# Side-chain edits in a nanobody designed against aldoketomutase

The target is a bacterial aldoketomutase: MRIAHTMLRVKSMDESLDFYTNKLGLELRSHKELPGAEADLAFIRDPKSGHEIELTYNHDGRDYDLGDAFGHIAFYVESVDETFEEWRAKGVSFSLEPKTMKNGTRIAFAVDPTGYKIELIEAPEQA

The starting nanobody, numbered sequentially along its chain, is: QVQLQESGGGLVQPGGSLRLSCAASGSPVSDMVTGWYRQDPGKGRELVALILRKGVTAYAGSVKGRFTISRDNAKNTVYLEMSSLKPEDTAVYYCNARRRTSGGRYEEFWGQGTQVTVSS

Co-folded model of the target and the binder:
Amino acid sequence: MRIAHTMLRVKSMDESLDFYTNKLGLELRSHKELPGAEADLAFIRDPKSGHEIELTYNHDGRDYDLGDAFGHIAFYVESVDETFEEWRAKGVSFSLEPKTMKNGTRIAFAVDPTGYKIELIEAPEQA
Amino acid sequence: QVQLQESGGGLVQPGGSLRLSCAASGSPVSDMVTGWYRQDPGKGRELVALILRKGVTAYAGSVKGRFTISRDNAKNTVYLEMSSLKPEDTAVYYCNARRRTSGGRYEEFWGQGTQVTVSS
Repeated sequence: MRIAHTMLRVKSMDESLDFYTNKLGLELRSHKELPGAEADLAFIRDPKSGHEIELTYNHDGRDYDLGDAFGHIAFYVESVDETFEEWRAKGVSFSLEPKTMKNGTRIAFAVDPTGYKIELIEAPEQA
Repeated sequence: QVQLQESGGGLVQPGGSLRLSCAASGSPVSDMVTGWYRQDPGKGRELVALILRKGVTAYAGSVKGRFTISRDNAKNTVYLEMSSLKPEDTAVYYCNARRRTSGGRYEEFWGQGTQVTVSS
């Protein structure tokens, strides 16, 4: 068993594709229209892990309540501080600028165009 | 009725460059989601590059950094600039366009395809 994807409903396919592919550097694998044209889907792939995010844009103008139960999606990065500066320069919004937690972990939180939180975690030193 | 006509394919050596064109009629390209797909014999069509109505572009991992999708609204044409071509880029390349009708349905249109062959 392995995770196939995580699905996010998005307010704008244009803004979310720009965010995940052009700003974050993930890859577009596919873009599909559902039968009946009620939605379109984009599958965005992390080239390092192969995990996918499905972006779903519903065409009916509905609003989304993100609630308080969903947390975030997290990415390991080599340097949180360098990633923060790079993504800020590309226009990415942050709800938490780089901070070292009490356990020593360096983190930050970006916010995607729909309001989903994206955690950056400084990766443990790898071989 | 939307019609798409590809051109610019051909034979090219590895490391070479080509520019594909997709001339559209029947609808402005700025009103459609347009893109390029490619297909090897016996396989499904693979997304190569996408350009959304507002001009946002996105690329498959296999071509990112080497290919550029663009459009010229005045000429009603979508382009694929291909550089650093590899033998694995050999395929029939198809232009695709999708638009949403006033009735809330998507229409999808394909061109006839143009062959790109990367070989010594």

Every complex described here is a computed model, and every binding outcome is a prediction, not a measurement.

## 1. Y to M at position 59

Binder Y59, in CDR2, forms a backbone-to-backbone hydrogen bond with target L28. Methionine is expected to make little difference, so the starting design remains the running best. M59 only grazes L28, and the neutral result suggests that the aromatic ring contributes little.

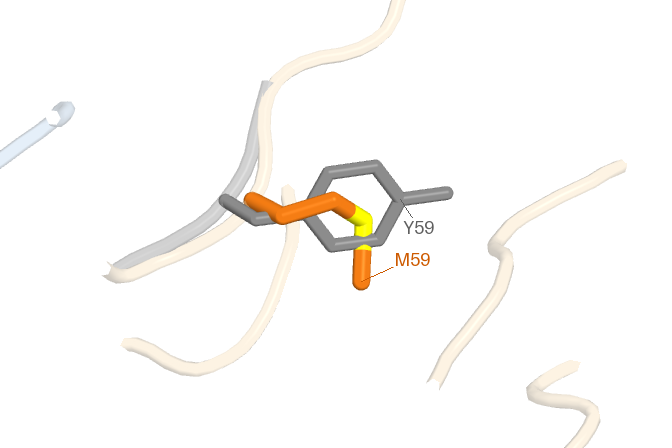
Y to M at binder position 59, with the old side chain gray and the new one orange; target residues, blue in the close-ups, are too distant to appear here. These views use one predicted model apiece and draw its polar contacts as dashes; the text follows the consensus of the predictions, so the two can differ.

## 2. L to Y at position 52

In CDR2, binder L52 rests against M13, D14 and L17 on a target helix. The edit is expected to hurt badly and is dropped. The mutant has no reliable modeled pose, perhaps because a rigid ring cannot fit where leucine does.

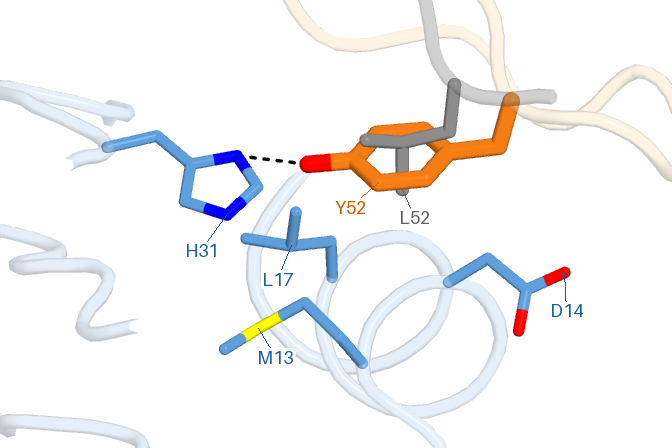
L to Y at binder position 52, with target M13, D14, L17 and H31.

## 3. L to K at position 50

Binder L50, also in CDR2, lies on the target strand residues L28 and H31. Lysine is expected to hurt severely and is not kept. No dependable complex emerges; burying a charge against target L28 is a plausible cause.

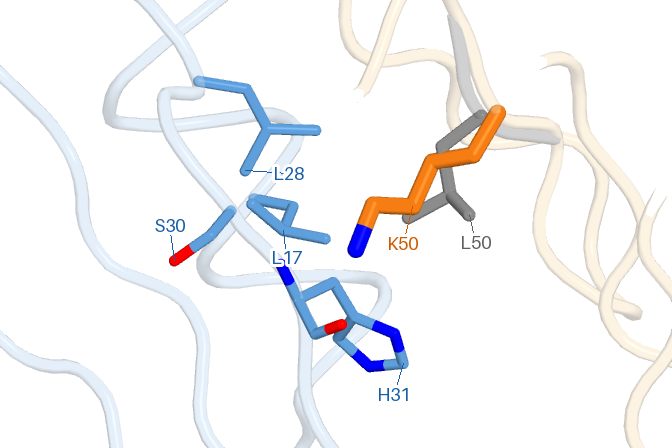
L to K at binder position 50, overlaid on the earlier pose, with target L17, L28, S30 and H31.

## 4. A to Y at position 58

The methyl group of binder A58, in CDR2, touches target L28. This mutant is set aside, as tyrosine is expected to hurt greatly. Its placement on the target is uncertain, probably because the ring needs more room than this close contact allows.

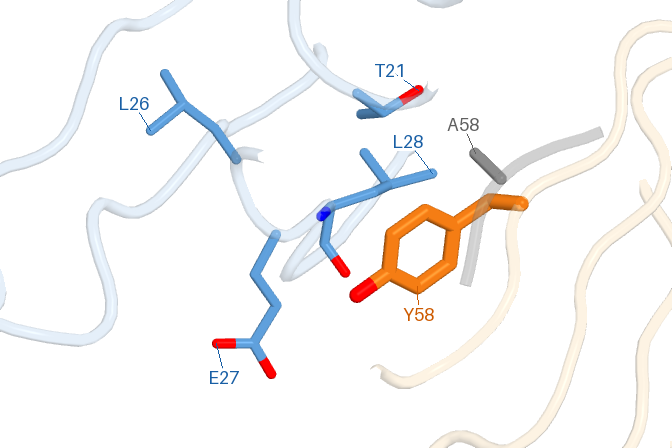
A to Y at binder position 58, with target T21, L26, E27 and L28.

## 5. L to Y at position 52 and Y to R at position 106

Binder L52 contacts target M13, D14 and L17, while binder Y106, in CDR3, leans on target E33 and A37. Together the edits are expected to hurt badly, and neither is kept. The pose is again unreliable. Since Y52 does comparable damage alone, the effect of R106 remains unknown.

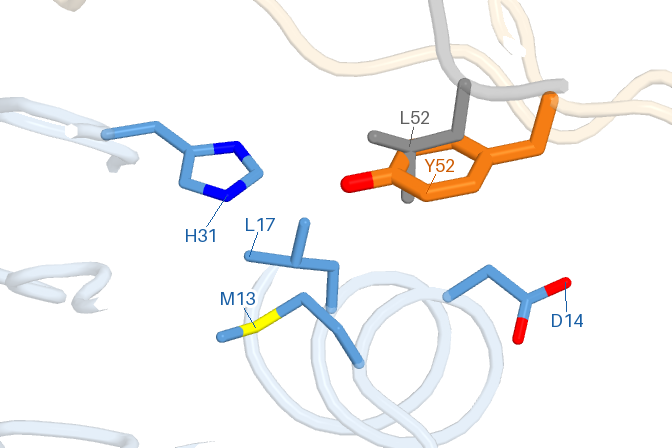
L to Y at binder position 52 in the double mutant, with target M13, D14, L17 and H31.

## 6. L to D at position 52 and G to L at position 104

Binder L52 covers target M13, D14 and L17, whereas binder G104, in CDR3, just brushes target G36 and A37. The pair is expected to hurt heavily and is discarded. No trustworthy pose is found. Aspartate would replace hydrophobic packing with a negative charge beside target D14, but the two edits cannot be judged separately.

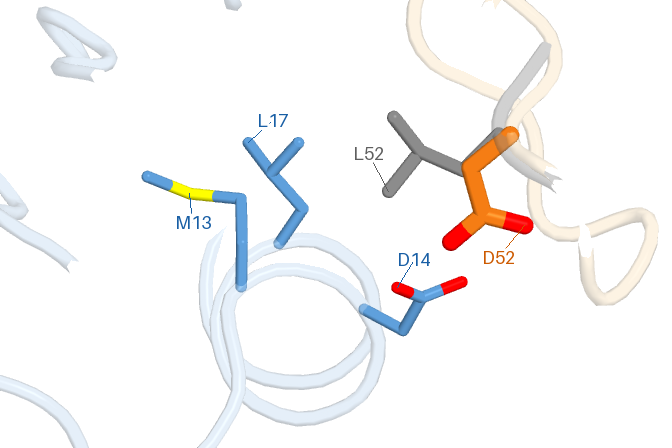
L to D at binder position 52, overlaid on the earlier pose, with target M13, D14 and L17.

## 7. K to G at position 54

Binder K54, in CDR2, lies against target D14 and hydrogen-bonds to it through the backbone. Glycine is expected to help, and this mutant becomes the running best.

The backbone bond survives. Elsewhere, binder R53 gains a salt bridge with target E33, and binder A58 reaches target L17. Glycine's wider range of backbone angles may let the loop settle more favorably.

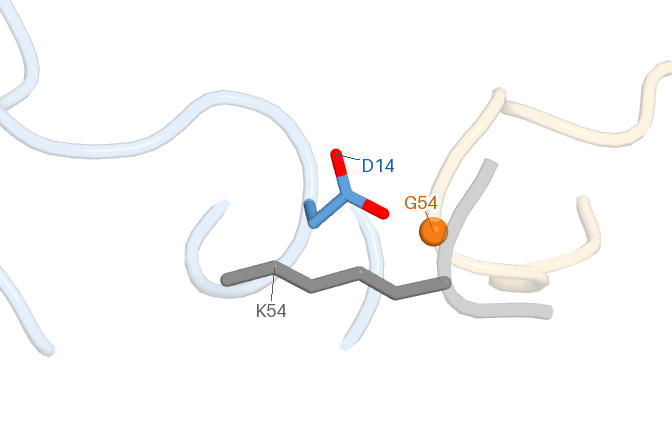
K to G at binder position 54, with target D14.

## 8. R to E at position 98

In CDR3, binder R98 hydrogen-bonds to both the side chain and backbone of target H31 and touches target E33. Reversing the charge is expected to help, giving a new running best.

E98 still bonds to H31 and packs against E33, whose backbone it now also hydrogen-bonds. Binder V33 and L52 gain contact with target H31, and binder A58 with target T21. Removing a long, positive side chain near target K32 may let the surfaces fit more closely.

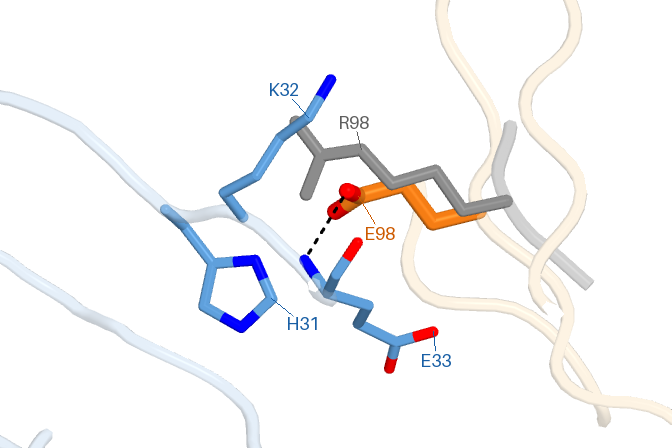
R to E at binder position 98, with target H31, K32 and E33.

## 9. V to N at position 56 and R to W at position 100

Binder V56, in CDR2, sits against target D14 and D18; binder R100, in CDR3, touches and hydrogen-bonds to target H59. These edits are expected to hurt considerably, so the running best stands. The mutant cannot be placed with confidence. Altered packing on the helix, the bulk of tryptophan, or both could be responsible.

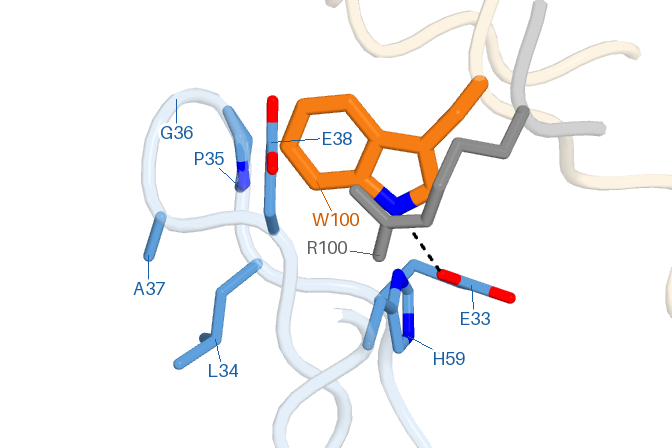
R to W at binder position 100, with target E33 through E38 and H59.

## 10. Y to N at position 106

In the running best, binder Y106 hydrogen-bonds to target K32 and lies along target E33, L34 and P35. Asparagine is expected to help and is carried forward.

N106 packs against target E33 and A37, hydrogen-bonds to the backbone of L34, and pairs backbone to backbone with P35. A small polar residue seems better able to approach this loop's main chain. The gain comes even though binder E98 now sits near the like charge of target E33.

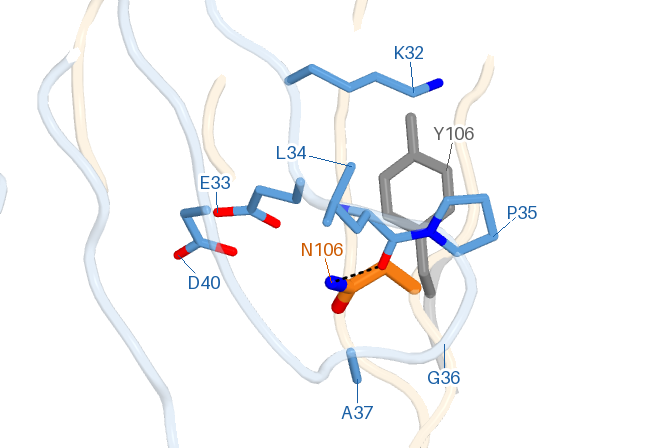
Y to N at binder position 106, with target K32 through A37 and D40.

## 11. V to M at position 56

Binder V56 contacts D14 and D18 on the target helix. Methionine is expected to hurt, and valine stays. M56 touches the same residues, but the backbone bond from binder G54 to target D14 disappears. The longer side chain may nudge CDR2 out of position.

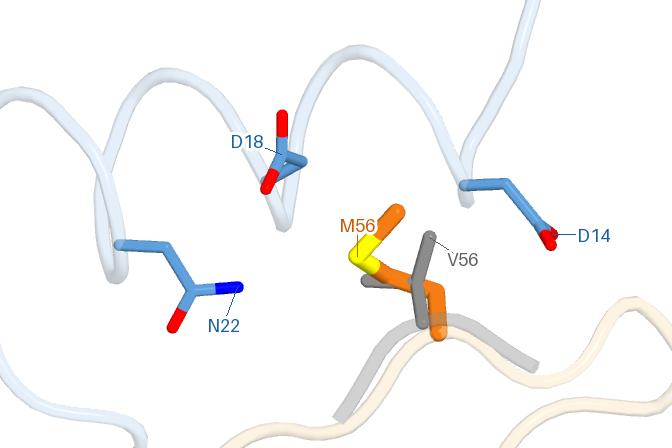
V to M at binder position 56, with target D14, D18 and N22.

## 12. T to V at position 34 and R to Y at position 99

Binder T34, in CDR1, has no consistent contact with the target, and binder R99, in CDR3, only skims target E33. The combination is expected to help, so both edits enter the running best. V34 and Y99 are as peripheral as the residues they replace. The contacts do not explain the gain, and neither edit can be credited alone.

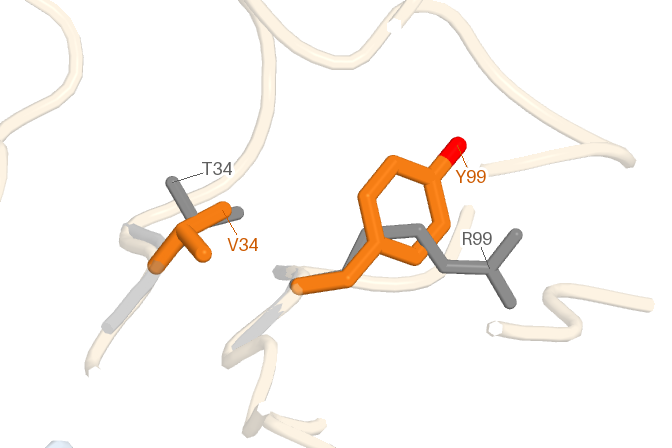
R to Y at binder position 99 and T to V at position 34, with no target residue near enough to draw.

## 13. A to R at position 58

Binder A58 now nestles against target T21 and L28. Arginine is expected to hurt sharply and is rejected. As with tyrosine, no convincing pose results. That two chemically different large residues behave alike points to a lack of space.

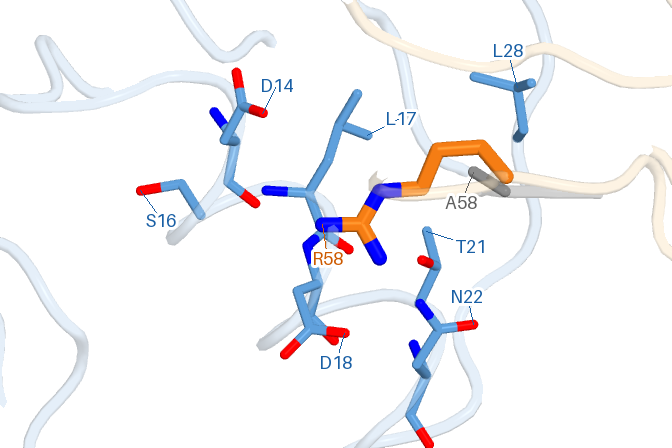
A to R at binder position 58, overlaid on the earlier pose, with nearby target residues including L17, D18, T21 and L28.

## 14. E to L at position 98

Binder E98 hydrogen-bonds to target H31 and the backbone of E33, and packs against K32 and E33, close to the latter's negative charge. Leucine is expected to leave binding about the same, so the running best keeps glutamate.

L98 touches only target E33, and binder E108 loses its salt bridge with target K32. Relief of charge repulsion may offset these losses. The earlier gain at this position may thus owe more to removing arginine than to adding an acid.

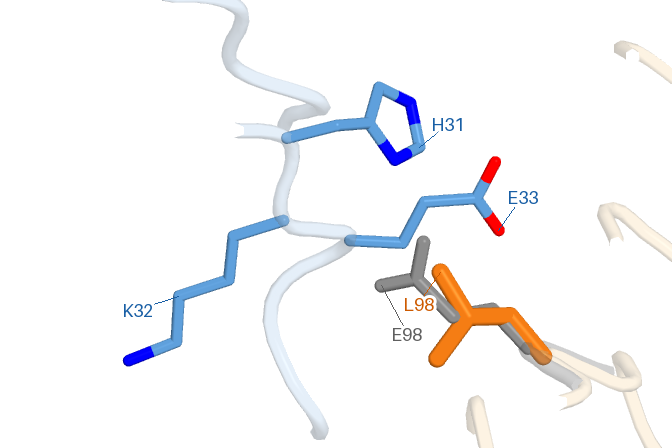
E to L at binder position 98, with target H31, K32 and E33.

## 15. L to E at position 52

Binder L52 packs against target M13, D14, L17 and H31. Glutamate is expected to hurt a great deal and is not adopted.

E52 retains the helix contacts and hydrogen-bonds to H31, but brings its charge close to target D14. Farther away, binder N106 loses its backbone bond with target P35 and its contact with A37. Repulsion and a charge in hydrophobic surroundings probably outweigh the new bond.

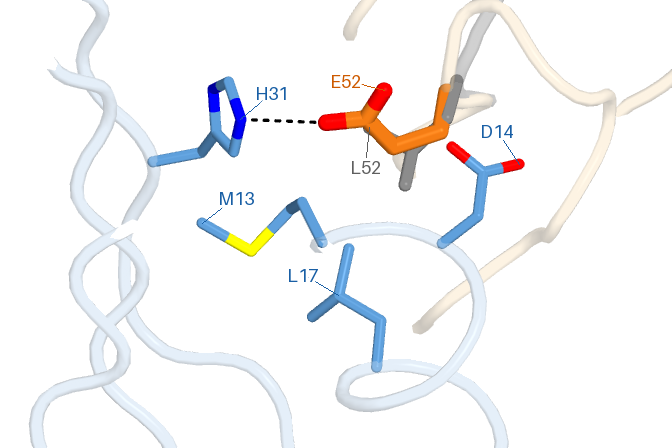
L to E at binder position 52, with target M13, D14, L17 and H31.

## What the predictions favor

The best design overall is mutant 12: QVQLQESGGGLVQPGGSLRLSCAASGSPVSDMVVGWYRQDPGKGRELVALILRGGVTAYAGSVKGRFTISRDNAKNTVYLEMSSLKPEDTAVYYCNAEYRTSGGRNEEFWGQGTQVTVSS

It carries five binder edits: T to V at position 34, K to G at 54, R to E at 98, R to Y at 99 and Y to N at 106. Its interface is modeled with confidence, and it is predicted to bind far better than the starting design.

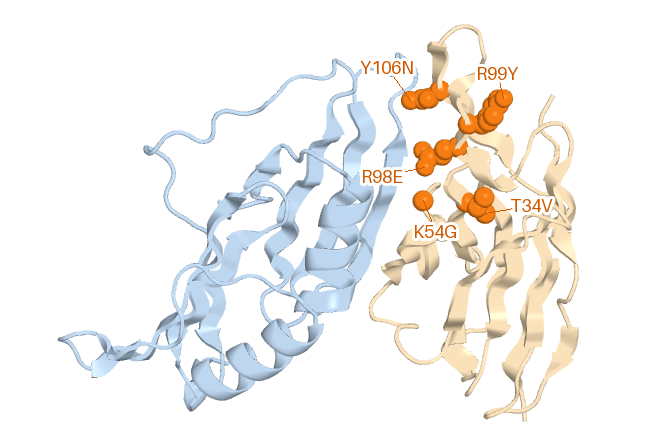
The final complex, with the target pale blue, the binder pale orange and the changed side chains as orange spheres.

The predictions favor a snug, largely aliphatic CDR2 against the target's helix and strand. This means leucine at binder positions 50 and 52, alanine at 58 and valine at 56, with glycine at 54 bonding to target D14 through its backbone. Binder L47, T57, Y59 and K64 extend this surface, although position 59 tolerates methionine.

Around target H31 through A37, the favored contacts are more polar. Asparagine at binder position 106 engages the loop backbone, while binder R53 and E108 pair with target E33 and K32, respectively. Position 98 accepts glutamate or leucine. The edits at binder positions 34 and 99 are supported only as a pair.

The changes to avoid lie mainly in CDR2: lysine at position 50, an acid or a bulky ring at 52, a long side chain such as methionine at 56, and large residues at 58.